Redesigning a minibinder against a putative bacterial S24 peptidase

The target is a putative peptidase S24 from bacteria: MRLILIDGDSMEPTLRSGDQVIVNVARRSPSPPGIFIVFDGLGLVAKQIEVIANSEPPRVHIISTNRRNPTYERTLDEINIIGHVIWYGRRL

The starting binder is: HKELERWRFVLPPGARRELAENLPEIIEIIAKAIAKELGRDFEEIYRVVKKEMKKLLNSEEGVVDFEV

Predicted starting complex, target first:
Amino acid sequence: MRLILIDGDSMEPTLRSGDQVIVNVARRSPSPPGIFIVFDGLGLVAKQIEVIANSEPPRVHIISTNRRNPTYERTLDEINIIGHVIWYGRRL
Amino acid sequence: HKELERWRFVLPPGARRELAENLPEIIEIIAKAIAKELGRDFEEIYRVVKKEMKKLLNSEEGVVDFEV
């Protein structure tokens, strides 16, 4: 398990600056669907990921937590999944 | 003087089994982080975090709010 501190607004509204996130780094498969931390070449970002049924090679929907960004598709091997978000804590 | 800080813990959909399977480790990680952030005693924070994480795991909503 890894703890990640959120800095900035790139993962809003799901994750906000100052949030603490626990990531299960032993789970990198996007099935069942959920919120995952991915490395996008520049940094760690949170994405909702779901597998597209009957795709070959396996493809996924990459759903942005910030609604300003469009949903897009990739093959599973094009994305670097760091782990599954299993908890977050927010100071009120 | 001790002012309590208010927190919200969230269990995202589909994470309940993974949280339950790793609960002792997760409680320790969270308690260390909060104790360090607040400059508080780890054992004091650990007791509260353990209680609230157990509530979270058993909640239908997957959300608990508390003060520590």
């Amino acid at each position: 398990m890894r703890l990640i501190l959120i800095d900035g607004d790139s993962m809003e509204p799901t994750l906000r600056s100052g949030d603490q996130v626990i990531v299960n780094v032993a789970r990198r498969s996007p099935s069942p669907p959920g919120i995952f931390i991915v490395f996008d070449g520049l940094g760690l970002v949170a994405k909702q990921i779901e597998v597209i049924a009957n795709s070959e090679p396996p493809r996924v929907h990459i759903i942005s937590t910030n609604r300003r960004n469009p949903t897009y598709e990739r093959t599973l091997d094009e994305i670097n999944i760091i782990g599954h978000v299993i908890w977050y804590g927010r100071r009120l | 003087h001790k002012e309590l800080e208010r927190w919200r813990f969230v269990l995202p959909p589909g994470a309940r089994r993974e949280l339950a399977e790793n609960l002792p480790e997760i409680i320790e990680i969270i308690a260390k982080a909060i104790a360090k952030e607040l400059g508080r005693d780890f054992e004091e924070i650990y007791r509260v975090v353990k209680k609230e994480m157990k509530k979270l795991l058993n909640s239908e909503e997957g959300v608990v709010d508390f003060e520590v």

All structures and changes in binding described here are computed predictions, and none has been confirmed by measurement.

The first trial takes the starting binder as the reference. Following R8->W/P12->M/E37->W, the binder is predicted to bind about as strongly as before. Its M12 adds a backbone hydrogen bond to target I86, but W37 gives up a salt bridge to target R91, while W8 keeps the backbone pairing with target R90. Gains and losses may cancel, and the reference stays.

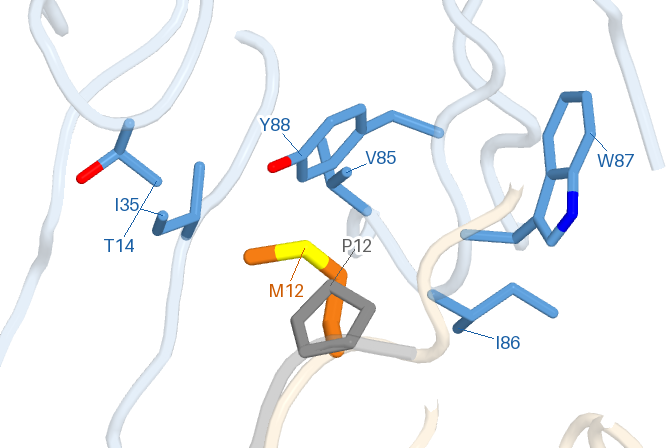
P12->M near target I35, V85, I86, W87 and Y88, with the old side chain gray, the new one orange and target residues blue. The close-ups each come from a single predicted structure, whose polar contacts are dashed; some don't hold up in repeat predictions, and the text doesn't count them.

Should V10->G/P24->D/I30->V be made, predicted recognition of the target improves. Binder G10 loses its packing against target Y88 but keeps the backbone hydrogen bond. The smaller V30 still meets target I22 and W87, and position 24 makes no lasting contact. The contacts do not single out a cause, and all three mutations enter the reference.

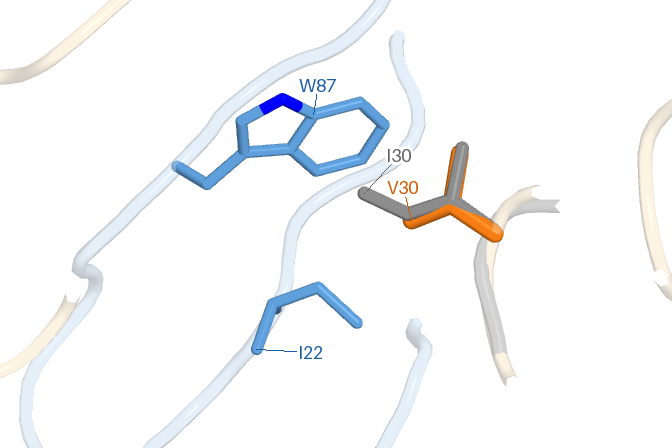
I30->V beside target I22 and W87.

Under R8->G/E18->L/L19->K, predicted affinity moves sharply downward. No reliable bound structure emerges, so only the old contacts offer clues. Binder R8 lay against target Y88 and L92, while E18 formed hydrogen bonds to target N24 and H84 and a salt bridge to R27. Glycine and leucine cannot reproduce these side-chain interactions, which may explain the loss.

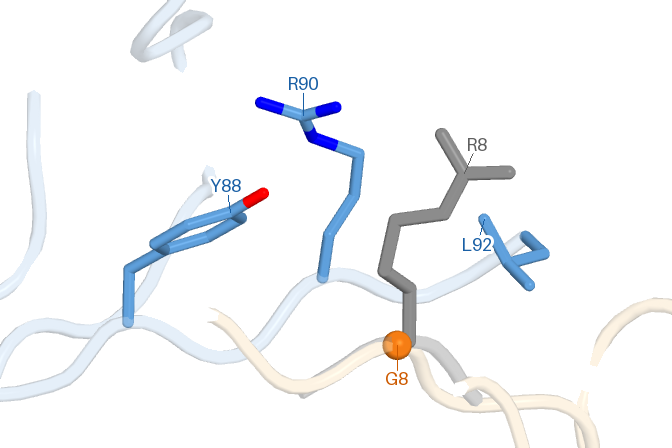
R8->G with target Y88, R90 and L92.

In the fourth trial, the binder with E5->D/G10->D/N22->V is predicted to underperform the reference by a wide margin. D5 retains the salt bridge to target R91, and V22 still touches target M1. D10 puts a carboxylate against target Y88, which loses its contact with binder R8. Crowding a charge against this ring is a plausible cost, though the trial does not isolate it.

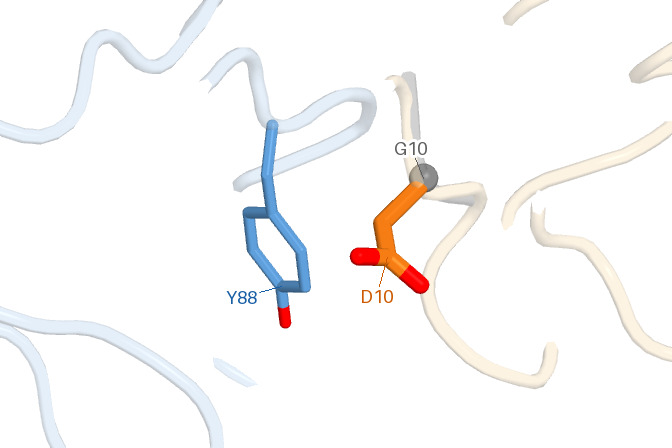
G10->D beside target Y88.

With E5->Q/P12->L, the binder is expected to bind more tightly. Q5 exchanges the salt bridge to target R91 for a hydrogen bond and packing. In the loop after the binder's first strand, L12 keeps the contacts with target V85, I86 and W87 and adds a backbone hydrogen bond to I86. Leucine probably suits this nonpolar patch while supplying the amide hydrogen that proline lacks. Both mutations are carried forward.

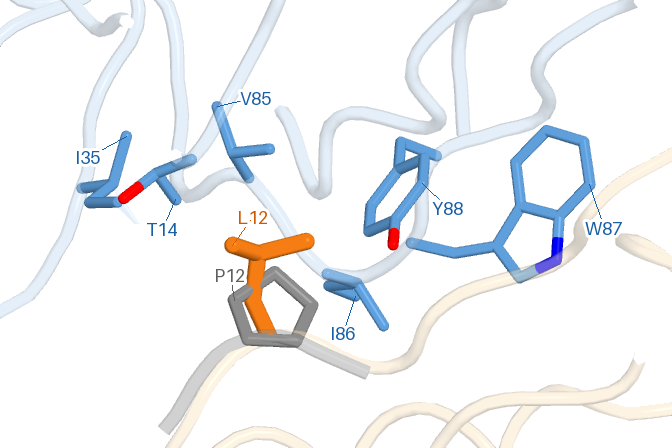
P12->L among target I35, V85, I86, W87 and Y88.

Once R8->K/I26->V/I45->V is made, the modelled binder grips the target about as tightly as the reference does. K8 reproduces the contacts of arginine, and position 45 is off the interface. In the first helix, V26 keeps target I22 but loses M1, while binder L19 gains contact with target I86. These conservative mutations are not retained.

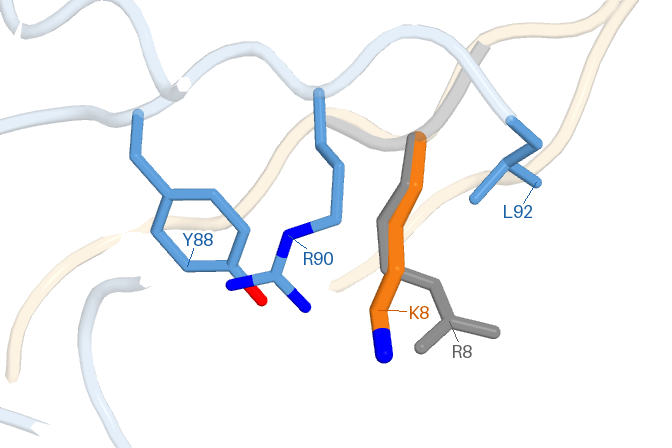
R8->K alongside target Y88, R90 and L92.

Following E37->L/K50->R, predicted binding is about as strong as before, and the reference stands. L37 scarcely reaches target R91, and position 50, in the second helix, has no stable partner on the target. The lost salt bridge from binder E37 therefore seems dispensable, as ion pairs exposed to water often are.

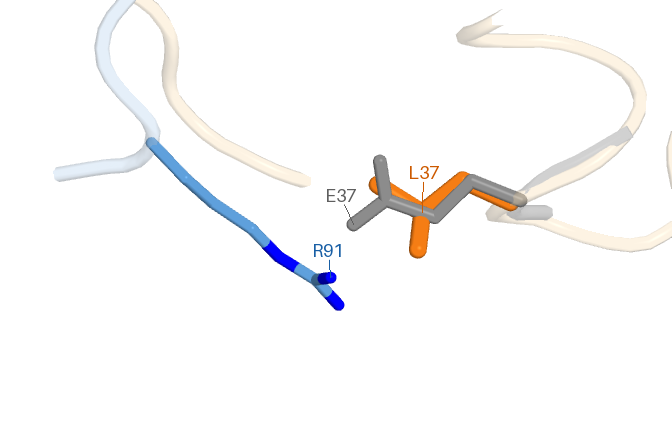
E37->L near target R91.

Should R6->K/L12->K/E25->P be made, recognition is predicted to deteriorate. K6 preserves the backbone pairing with target L92. K12, however, brings a charge to a nonpolar patch and no longer touches target W87. P25 loses the glutamate's hydrogen bond and packing with target M1 and may also distort the first helix. Either mutation could be responsible.

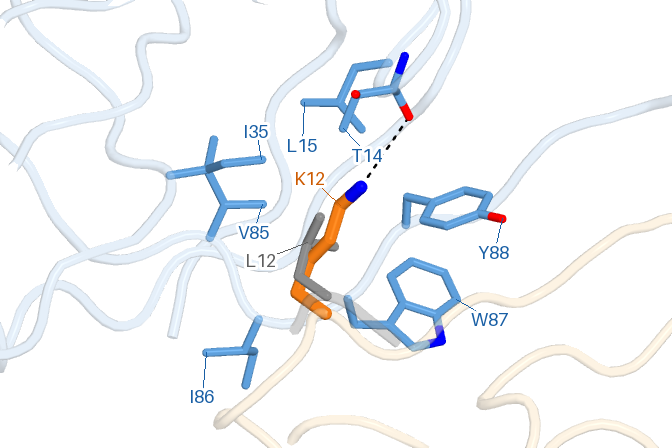
L12->K among target V85, I86, W87 and Y88.

Under R6->Q/F9->Y/L56->Q, the ninth trial, computed affinity falls steeply. Q6 still pairs with target L92, Y9 still rests on target W87 and G89, and Q56 even gains a hydrogen bond to W87. The contacts thus explain little. One possibility is that the new hydroxyl and amide are costly to bury around the target's tryptophan.

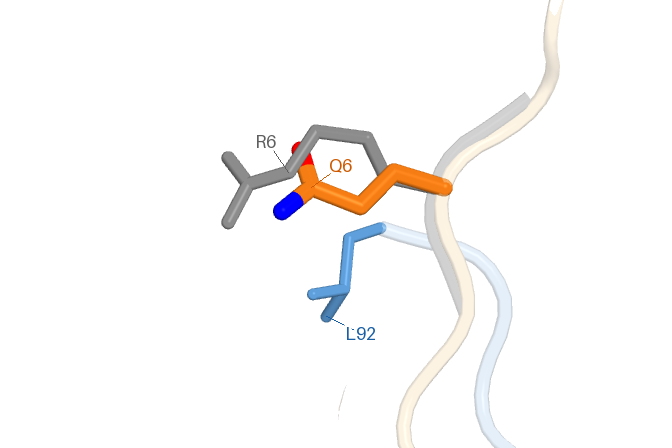
R6->Q beside target L92.

The binder with G10->T/L12->R/E52->N falls far short of the reference in predicted binding. R12 keeps the backbone bond to target I86 but loses V85 and W87. T10 settles on target Y88 as binder R8 leaves it, echoing the aspartate tried there. Since position 52 is off the interface, poorer packing at positions 10 and 12 is the likelier cause.

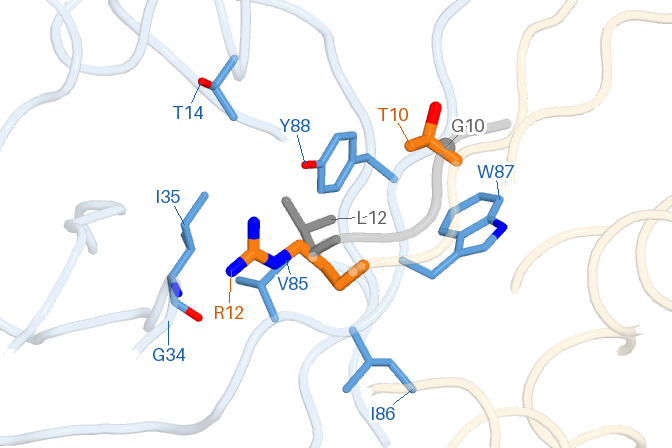
L12->R and G10->T with target V85, I86, W87 and Y88.

With R8->K/K50->R, the binder is expected to bind about as tightly, and the reference is unchanged. Like arginine, K8 lies against target Y88 and L92 and pairs with the backbone of target R90, close to that residue's positive charge. Binder R50 makes no steady contact. The two basic side chains appear interchangeable here.

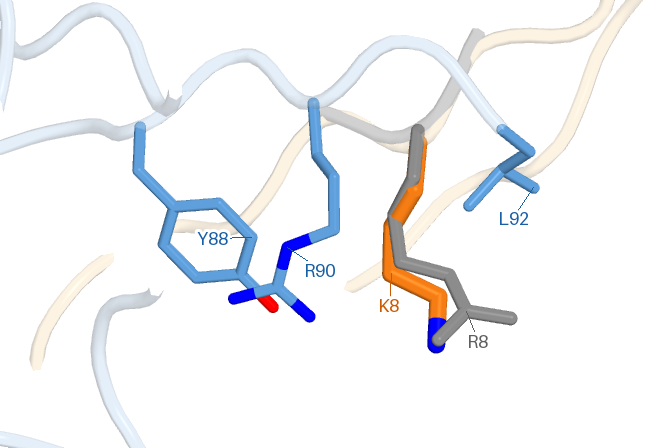
R8->K near target Y88, R90 and L92.

Once R6->Q/E37->A/D65->E is made, the predicted grip roughly equals that of the reference, which is kept. Q6 maintains the pairing with target L92, and E65 now leans on that residue too. Target R91 loses both its salt bridge to binder E37 and its contacts with binder Q5 without evident net cost. Tolerance of Q6 here suggests that the ninth trial suffered from F9->Y, L56->Q or both.

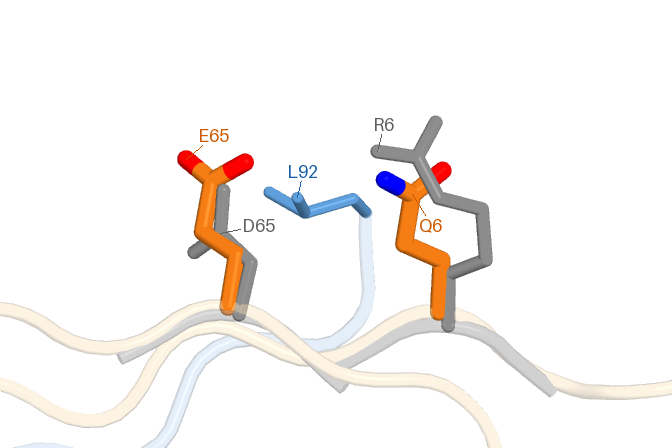
R6->Q and D65->E around target L92.

Following F9->L/N22->K/E37->K, the binder is predicted to bind far more weakly. L9 keeps target W87 but no longer reaches G89, and K22 stays on target M1. K37 replaces attraction to target R91 with a nearby like charge. As neutral residues seem tolerated at position 37, repulsion or the missing aromatic ring at position 9 is a better explanation than the lost salt bridge.

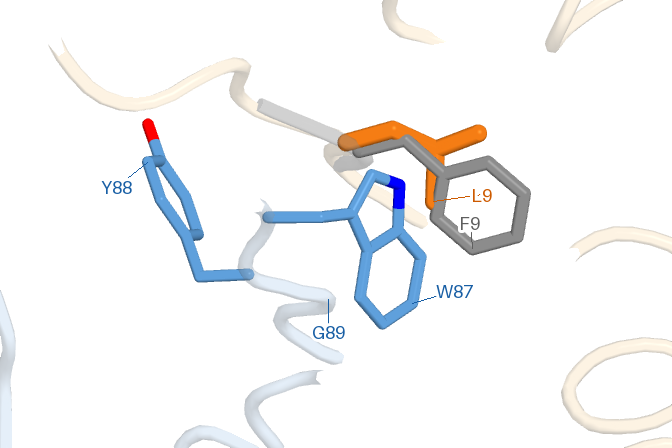
F9->L beside target W87, Y88 and G89.

Should R6->T/L11->F/E18->M be made, modelled recognition deteriorates. T6 preserves the strand pairing, and F11 only grazes the target. M18 lies against target M1 and I86 but forfeits the polar bonds to N24, R27 and H84. Nonpolar contact probably cannot replace that network.

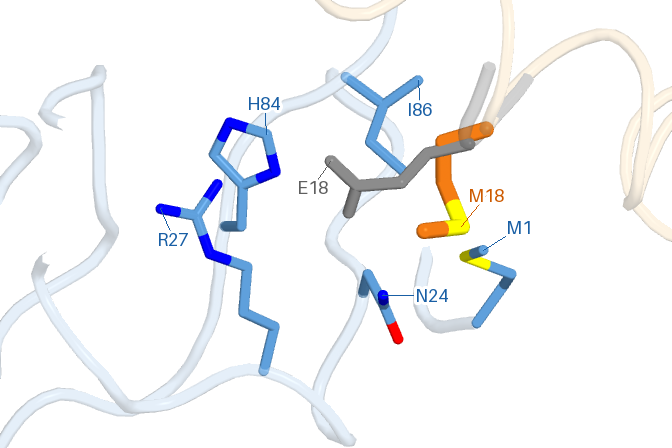
E18->M with target M1, N24, R27, H84 and I86.

Under W7->F/G10->N/L12->K, predicted affinity moves downward. F7 still lies against target R91, but two earlier patterns recur: a side chain at position 10 meets target Y88 as binder R8 loses it, and K12 gives up target W87. The repetition suggests a preference for glycine and leucine over polar residues at these sites, without separating their effects.

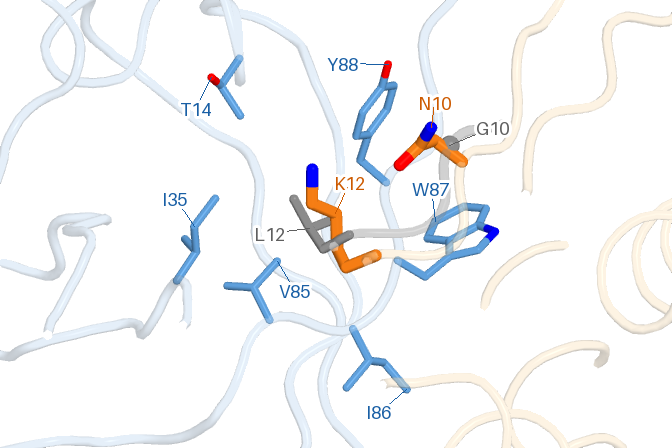
L12->K and G10->N near target V85, I86, W87 and Y88.

The binder with K2->P/I26->V/E60->P is predicted to outbind the reference. V26 again keeps target I22 and loses M1, while binder E18 and L19 gain packing on target N24 and I86, respectively. Because I26->V brought no net gain in the sixth trial, the two loop prolines may matter. Neither has a steady target contact, but proline restricts backbone motion and could stiffen the binder. All three mutations join the reference.

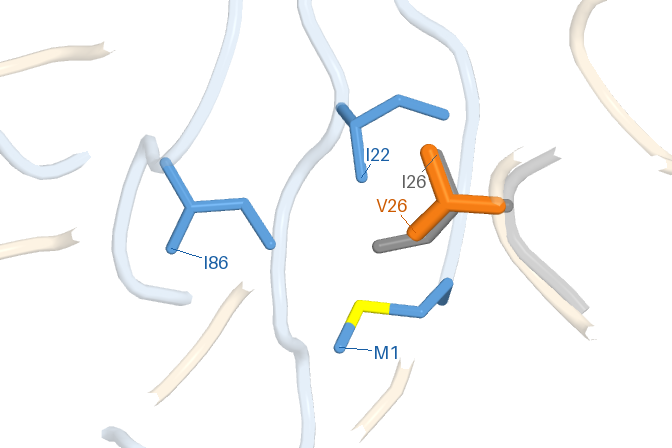
I26->V among target M1, I22 and I86.

With Q5->R/E18->L, the binder is expected to bind less tightly. R5 trades a hydrogen bond to target R91 for a like charge beside it. L18 retains only target I86, losing N24, R27 and H84. Both changes look unfavorable, and the result agrees with the earlier replacements of binder E18.

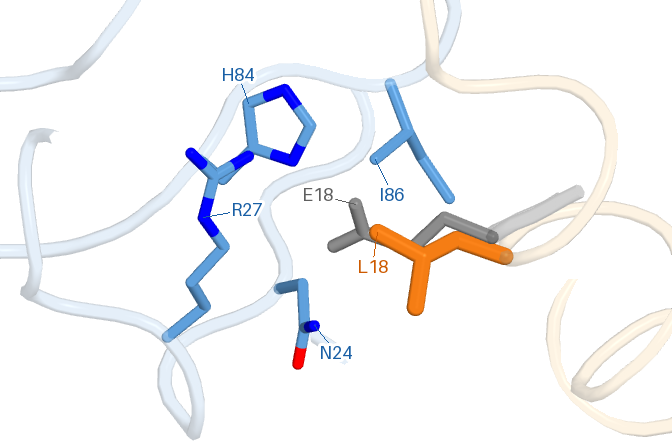
E18->L with target N24, R27, H84 and I86.

Once V30->L/M53->Q is made, the modelled binder grips the target more loosely than the reference does. L30 still meets target I22 and W87, but neighboring binder I29 loses its contact with I22. Q53 stays against target W87 and adds a hydrogen bond. As with glutamine at position 56, that bond may not repay the burial of a polar group, and the bulkier L30 may also disturb packing.

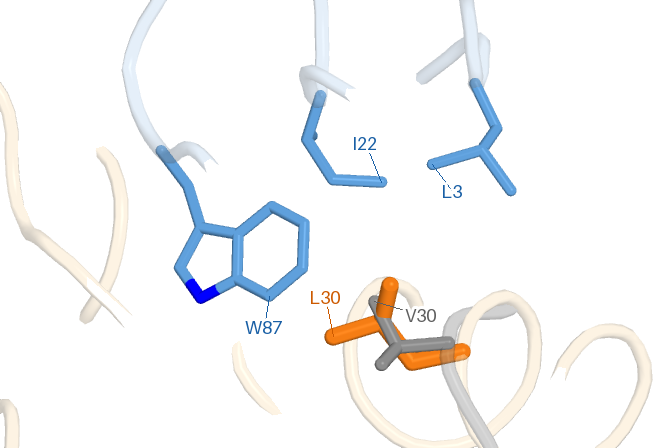
V30->L beside target L3, I22 and W87.

The best design comes from the sixteenth trial, carries K2->P/E5->Q/V10->G/P12->L/P24->D/I26->V/I30->V/E60->P, and is predicted to bind far better than the starting binder: HPELQRWRFGLLPGARRELAENLDEVIEIVAKAIAKELGRDFEEIYRVVKKEMKKLLNSPEGVVDFEV

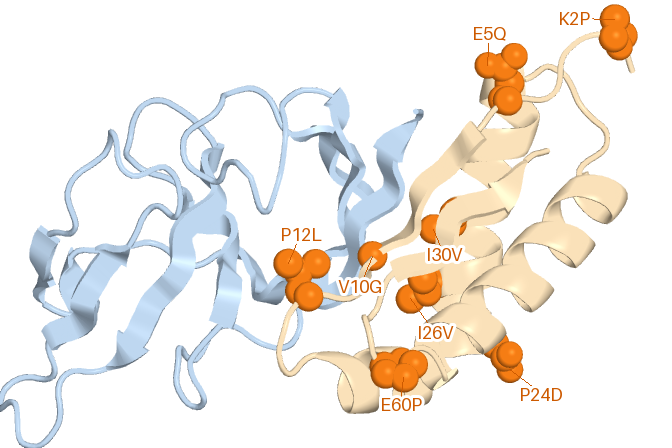
The final complex, with the target pale blue, the binder pale orange and side chains that differ from the start as orange spheres.

For this target, the predictions favor a binder whose backbone at positions 6, 8, 10 and 12 pairs with target L92, R90, Y88 and I86. Positions 6 and 8 accept some variety, while the best designs have glycine at 10 and leucine at 12. Around target W87 and I22, nonpolar side chains are favored: phenylalanine at 9, compact valine at 30, methionine at 53 and leucine at 56. Glutamate at 18 supplies the polar bonds to target N24, R27 and H84, and loop prolines away from the interface may help.

The predictions argue against charged or polar side chains at binder positions 10 and 12, new polar groups beside target W87, positive charges facing target R91, and nonpolar replacements for binder E18. Since every trial combines mutations, these preferences are inferred from recurring patterns.